Mutations in a nanobody designed against YbeD

The surface covered by this nanobody (VHH) combined a largely hydrophobic patch of β-strands with an arginine-rich loop that carried a tryptophan. It belonged to the proposed lipoate regulatory protein YbeD of Sandaracinus amylolyticus. All structures, and all verdicts on whether binding rose, fell or held, were computed rather than measured.

Target sequence: MIRAGARYDHLMSNARPTLTYPLEWEYRVIGADEADLRSAIVTVMGSRAHSVAEPRRSREGRWISLHVVLIVHTEQERDDLHRELVAHPAVRLVM

Starting nanobody: DVQLVESGGGLVQPGGSLRLSCAASESISSDDILAWYRQGPGEQRELVAVIAFGDLTYYADSVKGRFTISRDNAKNMVYLLMSNLRPEDTAVYYCNRFDGEPWGQGTQVTVSS

The two are predicted to dock like this:
């Protein structure tokens, strides 16, 4: 997955692999309204270059997901962006 | 109102596998977001895996690559296939709607030699 090809040291741990930054990271962001969701992504990303693609709508139309891809420079930045997305009112779930 | 009943837990050796099942008392919509959680001894309940529409899935870092969530909407079932189990996976496992309440009784998984 473009979600980090970092696999060095995986042979040394029963825990999750250690990632090397900067790297390309992706989020799947789910919400009820596409415009609100796109606005939320823009707000959280700020001046960061990113792409938003692959809109998918649930069968009954309740949800839409968007694929957000960017380069993150540290684990803290990755975790902060996740937290900010999760906290936004337009966002139901971040994957 | 909807009851979600977990089953499939048990005692297993490290490195072993188990498949947990979750049966719903009512129809599960393809739009429902469903999840597995677990609570170890003296710990807070934590999210393990989520399945959303379009087979979108999420896994906690501690289980990624070892656990697989799936669903069969026709049978109103959610599953958690657990492989390469470790002692730290020992917990009561719960199935629920994402951020749903109330909680069922769960199913105990014990990983011990």
């Amino acid at each position: 997955m473009i979600r980090a090809g970092a696999r060095y040291d995986h042979l040394m741990s029963n825990a999750r692999p250690t990632l090397t930054y900067p790297l390309e990271w992706e989020y799947r962001v789910i919400g009820a309204d596409e415009a609100d969701l796109r606005s939320a992504i823009v707000t959280v990303m700020g001046s960061r270059a990113h792409s938003v693609a692959e809109p998918r709508r649930s069968r009954e139309g309740r949800w839409i997901s968007l694929h957000v891809v960017l380069i993150v420079h540290t684990e803290q930045e990755r975790d902060d962006l996740h937290r900010e997305l999760v906290a936004h009112p337009a966002v139901r779930l971040v994957m | 109102d909807v009851q979600l009943v977990e089953s499939g837990g048990g005692l297993v050796q490290p490195g072993g596998s188990l498949r947990l099942s979750c049966a719903a008392s009512e129809s599960i919509s393809s739009d429902d977001i469903l999840a597995w959680y677990r609570q170890g001894p003296g710990e807070q309940r934590e999210l393990v895996a989520v399945i959303a529409f379009g087979d979108l899935t999420y896994y906690a870092d501690s289980v990624k690559g070892r656990f697989t969530i799936s669903r069969d909407n026709a049978k109103n079932m959610v599953y958690l296939l657990m492989s390469n189990l470790r002692p730290e996976d020992t917990a009561v496992y719960y199935c629920n709607r994402f951020d749903g309440e109330p909680w069922g009784q769960g199913t105990q998984v014990t990983v011990s030699s």

Residues are numbered sequentially along each chain, without an antibody scheme. In the starting model, the binder's CDR1 faced the loop, where its Asp31 hydrogen-bonded to target Ser58 and its Asp32 paired with target Arg62. In CDR2, Phe53 lay between target Ile30 and the loop, while binder Val50, Leu56 and Tyr58 gathered around target Met95. Phe98 and Asp99 of CDR3 met target Arg92. Each mutant was built from, and compared with, the best design so far, called the parent.

Mutant 1, L56V+G100A. Leu56 had rested against target Arg28 and Met95, and Gly100 had made no steady contact. The modelled interface improved, and this mutant became the parent. Val56 kept the same partners, while Ala100 only grazed target Arg62. The binder shifted, and its Asp31 formed a salt bridge with target Arg56. That rearrangement may have helped, but neither mutation could be credited alone.

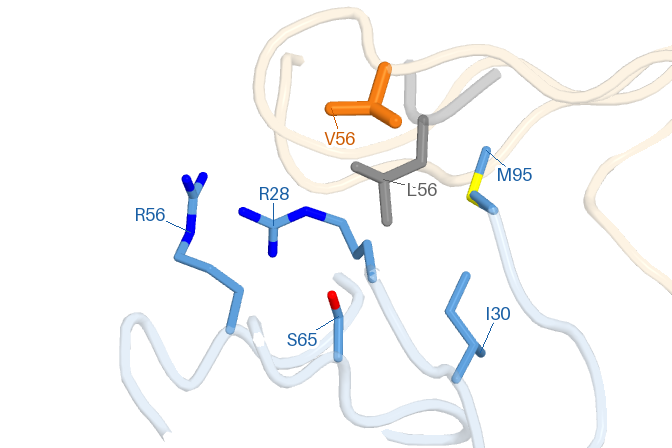
L56V near target Arg28 and Met95, with the old side chain gray, the new one orange and target residues blue. Dashes in these pictures mark polar contacts in a single prediction; a bond that most other predictions lack is treated as absent in the text.

Mutant 2, S30Y+F98L. Ser30 had brushed target Arg56, and Phe98 had lain against target Trp63, Arg92 and Leu93. Predicted affinity decreased. In a shifted pose, Tyr30 reached target Arg59, but Leu98 retained only target Trp63. Leucine may have filled this site less well than a flat ring, although the tyrosine could also have contributed.

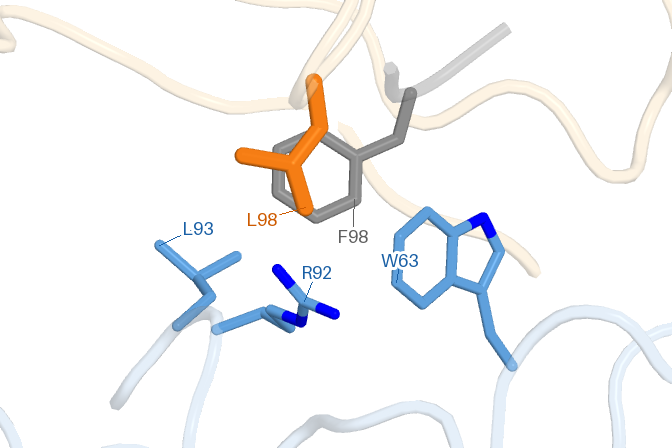
F98L beside target Trp63, Arg92 and Leu93.

Mutant 3, D32S+F53S. Asp32 had formed a salt bridge with target Arg59, close to the like charge of target Glu60. Phe53 had contacted target Arg56, Arg57, Ser58 and Ser65. The pair was predicted to be severely damaging, and no reliable pose emerged. Removing a charge and a large ring together probably left little to hold the loop.

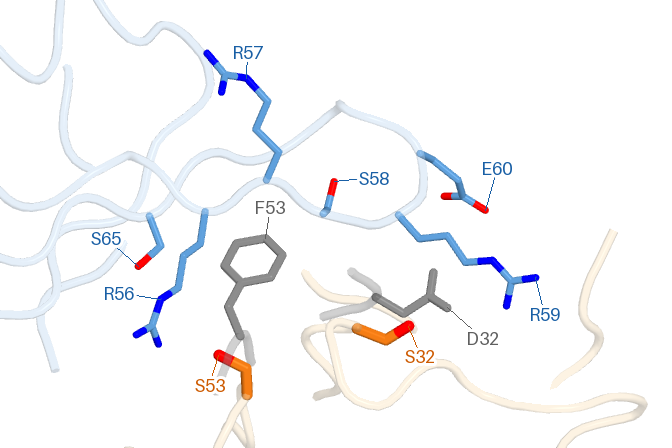
F53S and D32S with target Arg56, Arg59, Glu60 and Ser65.

Mutant 4, F53Y+V56L. Phe53 had lain along the target loop and Ser65, with binder Val56 against target Arg28 and Met95. This was a poorer predicted binder. Tyr53 hydrogen-bonded to target Ser65 but left target Arg57 and Ser58, and the restored Leu56 kept the valine's partners. The new bond may not have repaid a shift that cost CDR1 its backbone bonds to target Arg59.

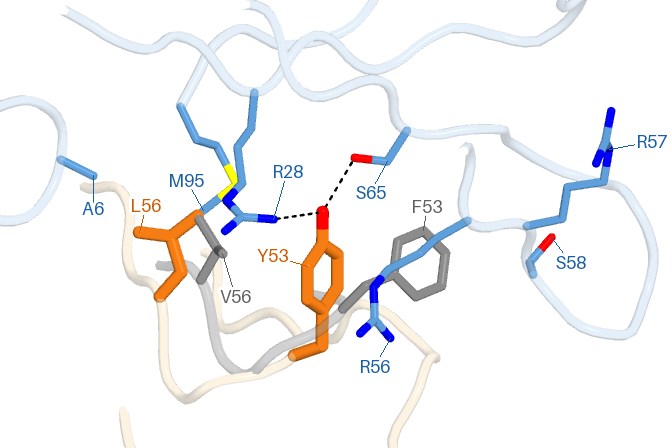
F53Y and V56L among target Arg28, Arg56, Ser65 and Met95.

Mutant 5, S29F+Y58H. Ser29 had scarcely reached target Arg59, whereas Tyr58 had covered target Leu93 and Met95. The mutations were predicted to be tolerated, with no clear gain, so the parent was kept. Phe29 found no steady partner. His58 preserved the packing and hydrogen-bonded to the backbone of target Val94, suggesting that a smaller, polar ring could serve here.

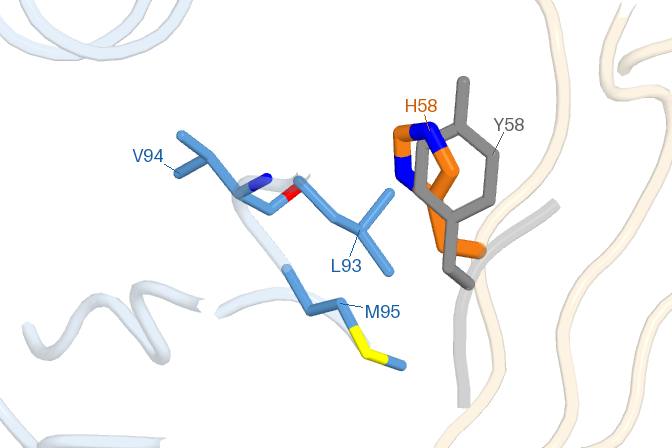
Y58H next to target Leu93, Val94 and Met95.

Mutant 6, F53T+T57F. Phe53 had spanned target Arg56 to Ser58 as well as Ser65, and binder Thr57 had lightly touched target Met95. The modelled interface deteriorated sharply, and the binder could not be placed with confidence. Threonine may have been too small to replace the ring, or the new phenylalanine may have crowded CDR2.

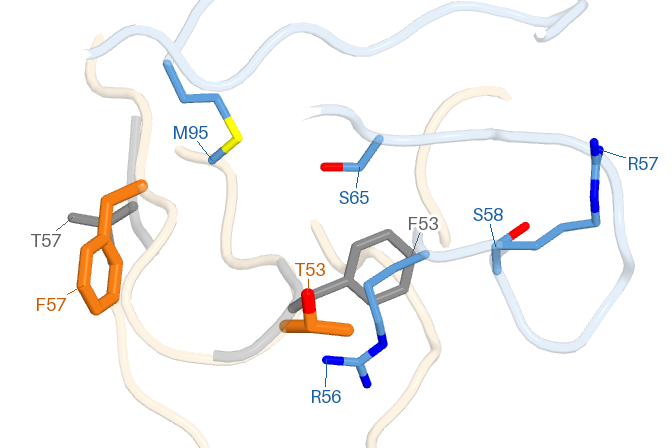
F53T and T57F laid onto the parent's pose, near target Arg56, Ser65 and Met95.

Mutant 7, D32N+V56I. Asp32 had paired with target Arg59, and Val56 had touched target Arg28 and Met95. Predicted affinity decreased steeply, leaving no trustworthy pose. Asparagine has the shape of aspartate without its charge, so a lost salt bridge was a plausible cause, though the isoleucine's effect could not be separated.

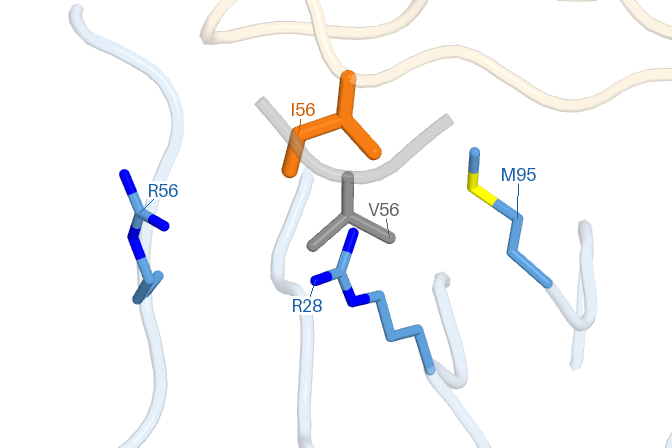
V56I with target Arg28, Arg56 and Met95.

Mutant 8, S27E+Y58M. The backbone of Ser27 had hydrogen-bonded to target Arg59, and Tyr58 had sat on target Leu93 and Met95. The result was a poorer predicted binder. Both new residues kept those contacts, which therefore explained little. Binder Asp31 lost its hold on target Arg59, and flexible methionine may have packed less snugly than a ring.

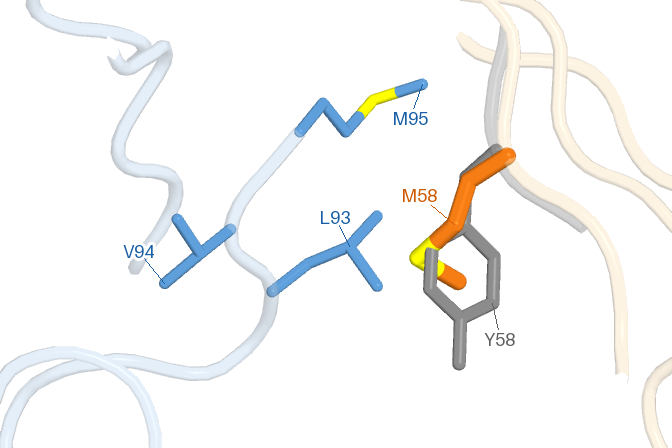
Y58M alongside target Leu93, Val94 and Met95.

Mutant 9, I28L+F98T. Ile28 had made glancing contact with target Arg59, while Phe98 had nestled among target Trp63, Arg92 and Leu93. The combination was predicted to be highly damaging. Leu28 had no steady partner, Thr98 only skimmed target Arg92 and Leu93, and CDR1 lost bonds to target Arg59 as the binder moved. A short polar side chain probably could not fill the ring's place.

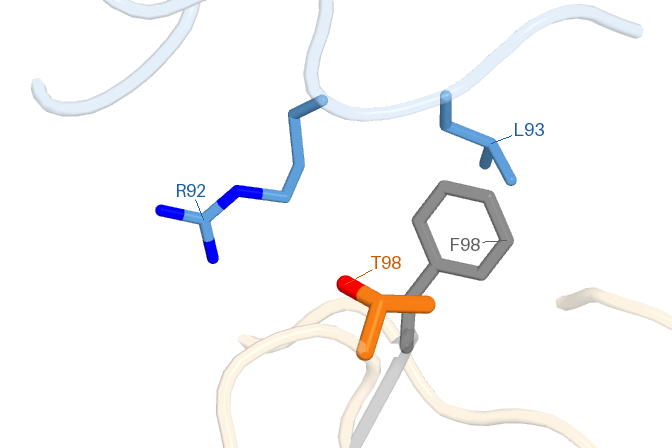
F98T near target Arg92 and Leu93, with the parent laid onto the new pose.

Mutant 10, Y58H+D99S. Tyr58 had contacted target Leu93 and Met95. Asp99 had formed a salt bridge with target Arg92, leaned on target Trp63 and bonded through its backbone to target Arg62. Predicted affinity decreased greatly. In the altered pose, His58 kept only target Met95, and Ser99 hardly reached target Arg92. Because Y58H had been tolerated in mutant 5, loss of the acid was the likelier cause.

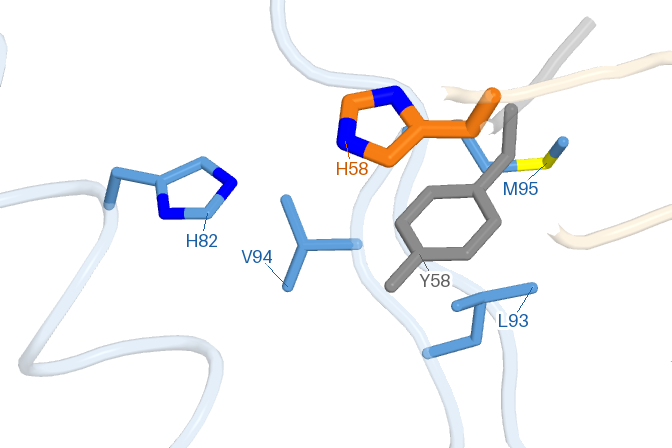
Y58H with target His82, Leu93, Val94 and Met95.

Mutant 11, S29T+A52V. Ser29 had sat at the fringe of target Arg59, and Ala52 directly against target Met95. This was a much poorer predicted binder, with no dependable pose. One possibility was that the space around the alanine's methyl group could not take a branched side chain.

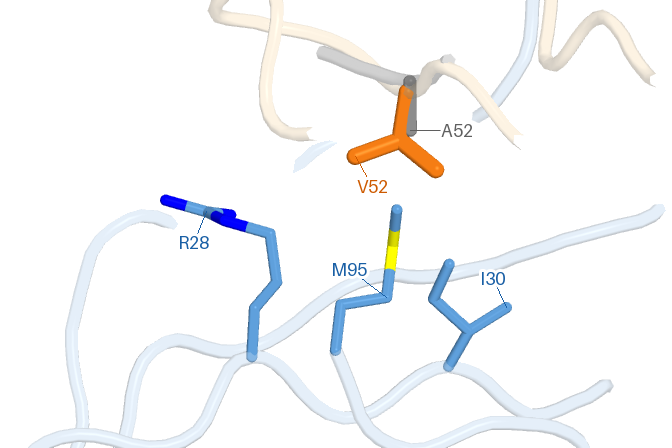
A52V laid onto the parent's pose, beside target Arg28, Ile30 and Met95.

Mutant 12, S27L+A52Y. Ser27 had bonded to target Arg59 through its backbone, and Ala52 had abutted target Met95. The modelled interface deteriorated severely, and the binder's placement was uncertain. Together with mutant 11, this suggested limited room at position 52, although neither substitution there was tested alone.

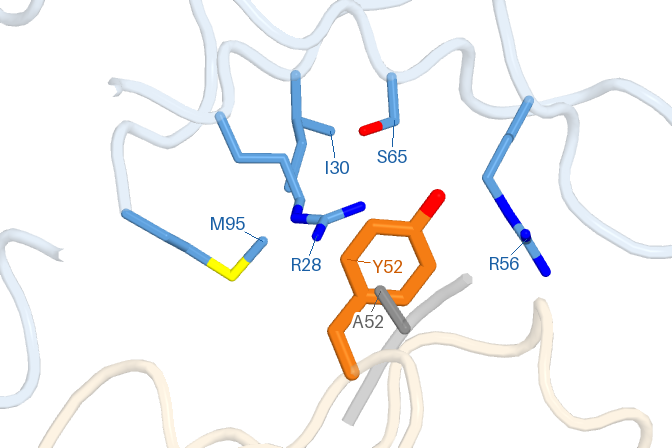
A52Y among target Arg28, Ile30, Ser65 and Met95.

Mutant 13, V56W+D99E. Val56 had touched target Arg28 and Met95, while Asp99 had engaged target Arg62, Trp63 and Arg92. The pair was predicted to be strongly advantageous and was carried forward in a new parent. Trp56 kept the valine's partners and added target Arg7, Glu26, Tyr27 and His67. Glu99 retained the salt bridge to target Arg92 and also packed against it, and the binder's framework Lys64 met target Met12. The broad indole probably covered surface beyond the valine's reach, and the longer acid may have helped too.

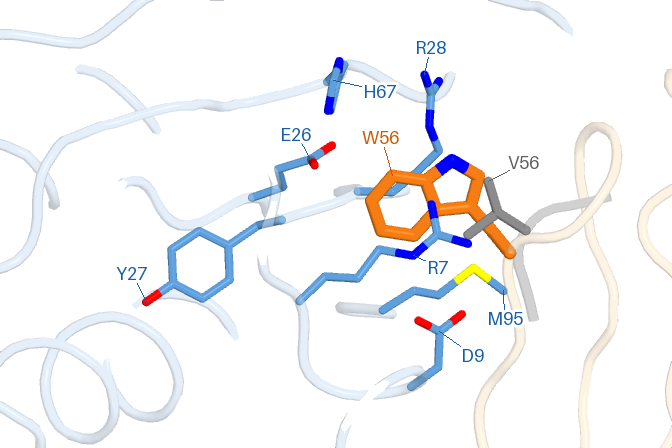
V56W amid target Arg7, Glu26, Tyr27, Arg28, His67 and Met95.

Mutant 14, D31Q+V50I. Asp31 had made a salt bridge with target Arg56, and Val50 had rested on target Leu93 and Met95. Predicted affinity decreased relative to the new parent. Gln31 engaged target Arg59 instead, and Ile50 kept the same partners, but binder Phe98 lost contact with target Leu93. Either the missing charge or the extra bulk could have been responsible.

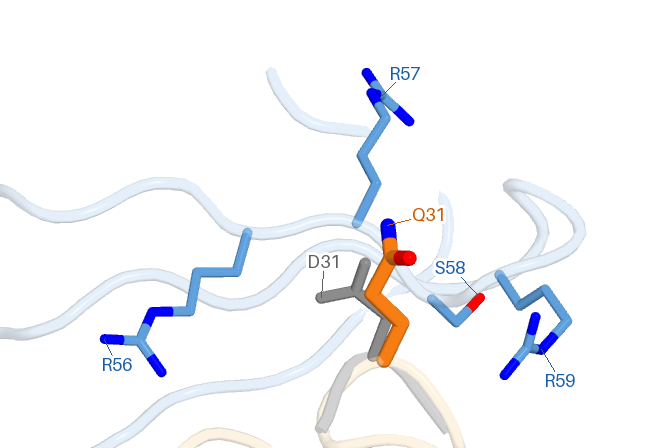
D31Q beside target Arg56, Arg57, Ser58 and Arg59.

Mutant 15, D32S+E99Y. Asp32 and Glu99 had formed salt bridges with target Arg59 and Arg92, respectively. The modelled interface deteriorated. Ser32 made only faint contact with target Arg59, and Tyr99 preserved the glutamate's packing and backbone bond without its charge. Packing alone apparently did not replace two ion pairs on this basic surface.

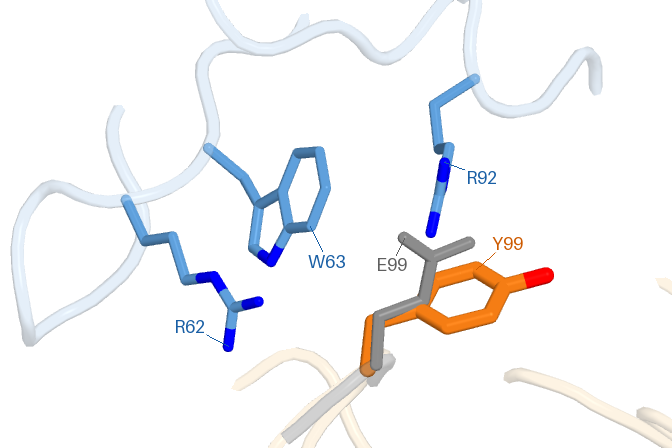
E99Y with target Arg62, Trp63 and Arg92.

Mutant 16, W56N+F98L. Trp56 had spread across the target strands around Tyr27 and His67, and binder Phe98 had met target Trp63, Arg92 and Leu93. These mutations were predicted to be damaging. Asn56 hydrogen-bonded to target Arg28 and touched target Met95 but gave up the wider patch, while Leu98 lost target Arg92. One new polar bond at position 56 seemed a poor exchange for two aromatic surfaces.

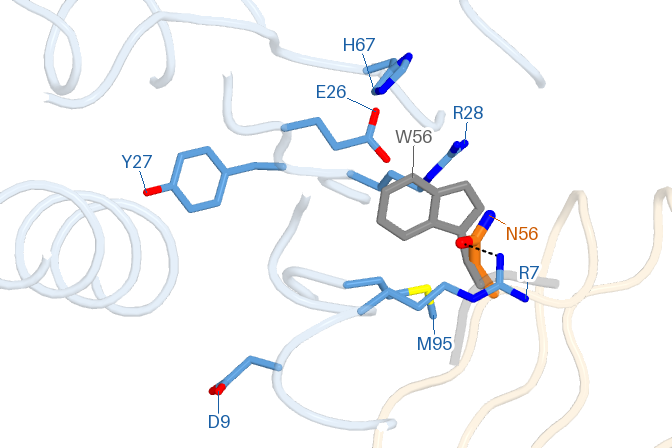
W56N near target Glu26, Tyr27, Arg28, His67 and Met95.

Mutant 17, D32T+W56L. Asp32 had paired with target Arg59, and Trp56 had reached target Arg7 as well as the strands. A poorer predicted binder resulted. The pose moved, Thr32 merely brushed target Arg59, and Leu56 touched only target Arg28 and Met95. Both the lost charge and the smaller footprint may have mattered.

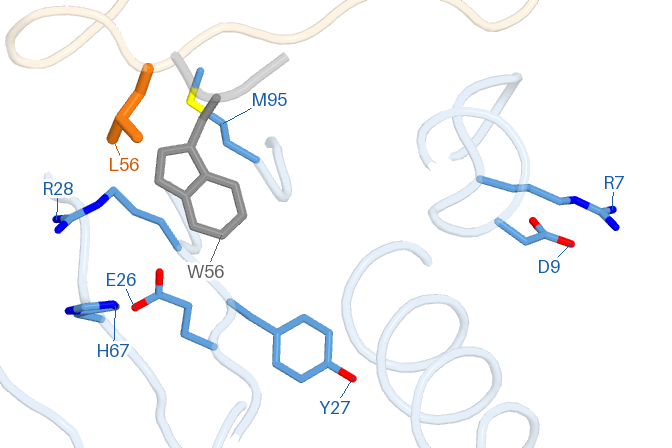
W56L with target Arg7, Tyr27, Arg28, His67 and Met95.

Mutant 18, F53L+W56M. Phe53 had leaned on target Arg56, while binder Trp56 had covered the patch around target Arg28. Predicted affinity decreased sharply. Leu53 still met target Arg56, but Met56 kept only target Arg28 and Met95, and CDR1 lost contacts with target Arg59 as the binder shifted. The two rings may together have held CDR2 in position.

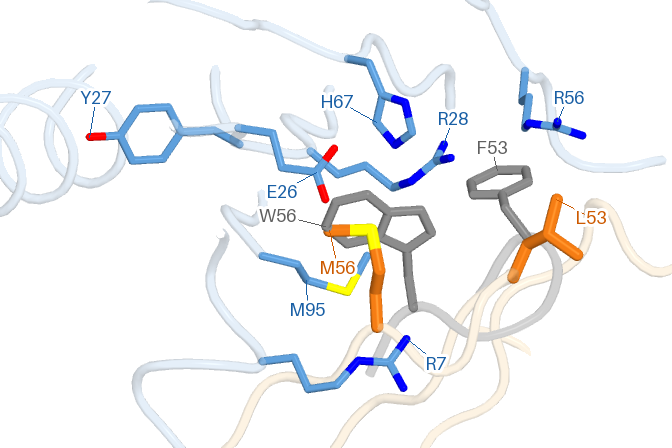
W56M and F53L among target Tyr27, Arg28, Arg56, His67 and Met95.

The best design was mutant 13, a far better predicted binder than the starting nanobody, from which it differed by L56W+D99E+G100A.

Final sequence: DVQLVESGGGLVQPGGSLRLSCAASESISSDDILAWYRQGPGEQRELVAVIAFGDWTYYADSVKGRFTISRDNAKNMVYLLMSNLRPEDTAVYYCNRFEAEPWGQGTQVTVSS

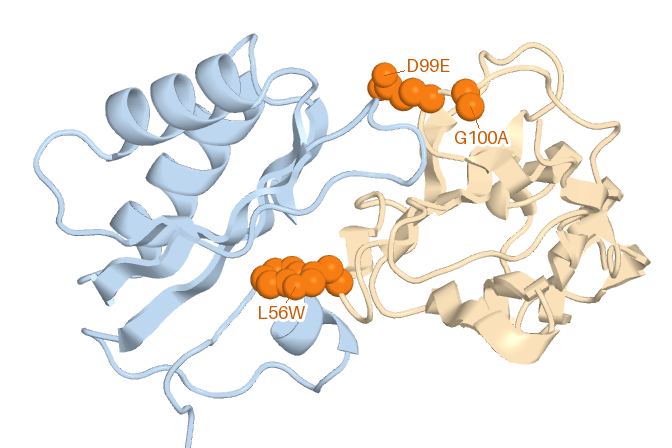
The final complex, with the target pale blue, the binder pale orange and side chains that differ from the start as orange spheres.

The predictions favored aromatic packing flanked by acids that met the target's arginines, although paired mutations left each position's role an inference. In the binder's CDR2, they favored tryptophan at 56, spread over the strands around target Arg28, and phenylalanine at 53 against target Arg56. Around target Met95, they favored keeping the binder's compact Val50 and Ala52, with a ring at 58, where histidine could stand in for tyrosine. In CDR3, Phe98 suited the site formed by target Trp63, Arg92 and Leu93. Acids were preferred at binder positions 31, 32 and 99, facing target Arg56, Arg59 and Arg92, respectively. On this computed evidence, the changes to avoid were neutralizing those acids, enlarging Ala52, and trading the rings at 53, 56 or 98 for smaller or nonaromatic side chains.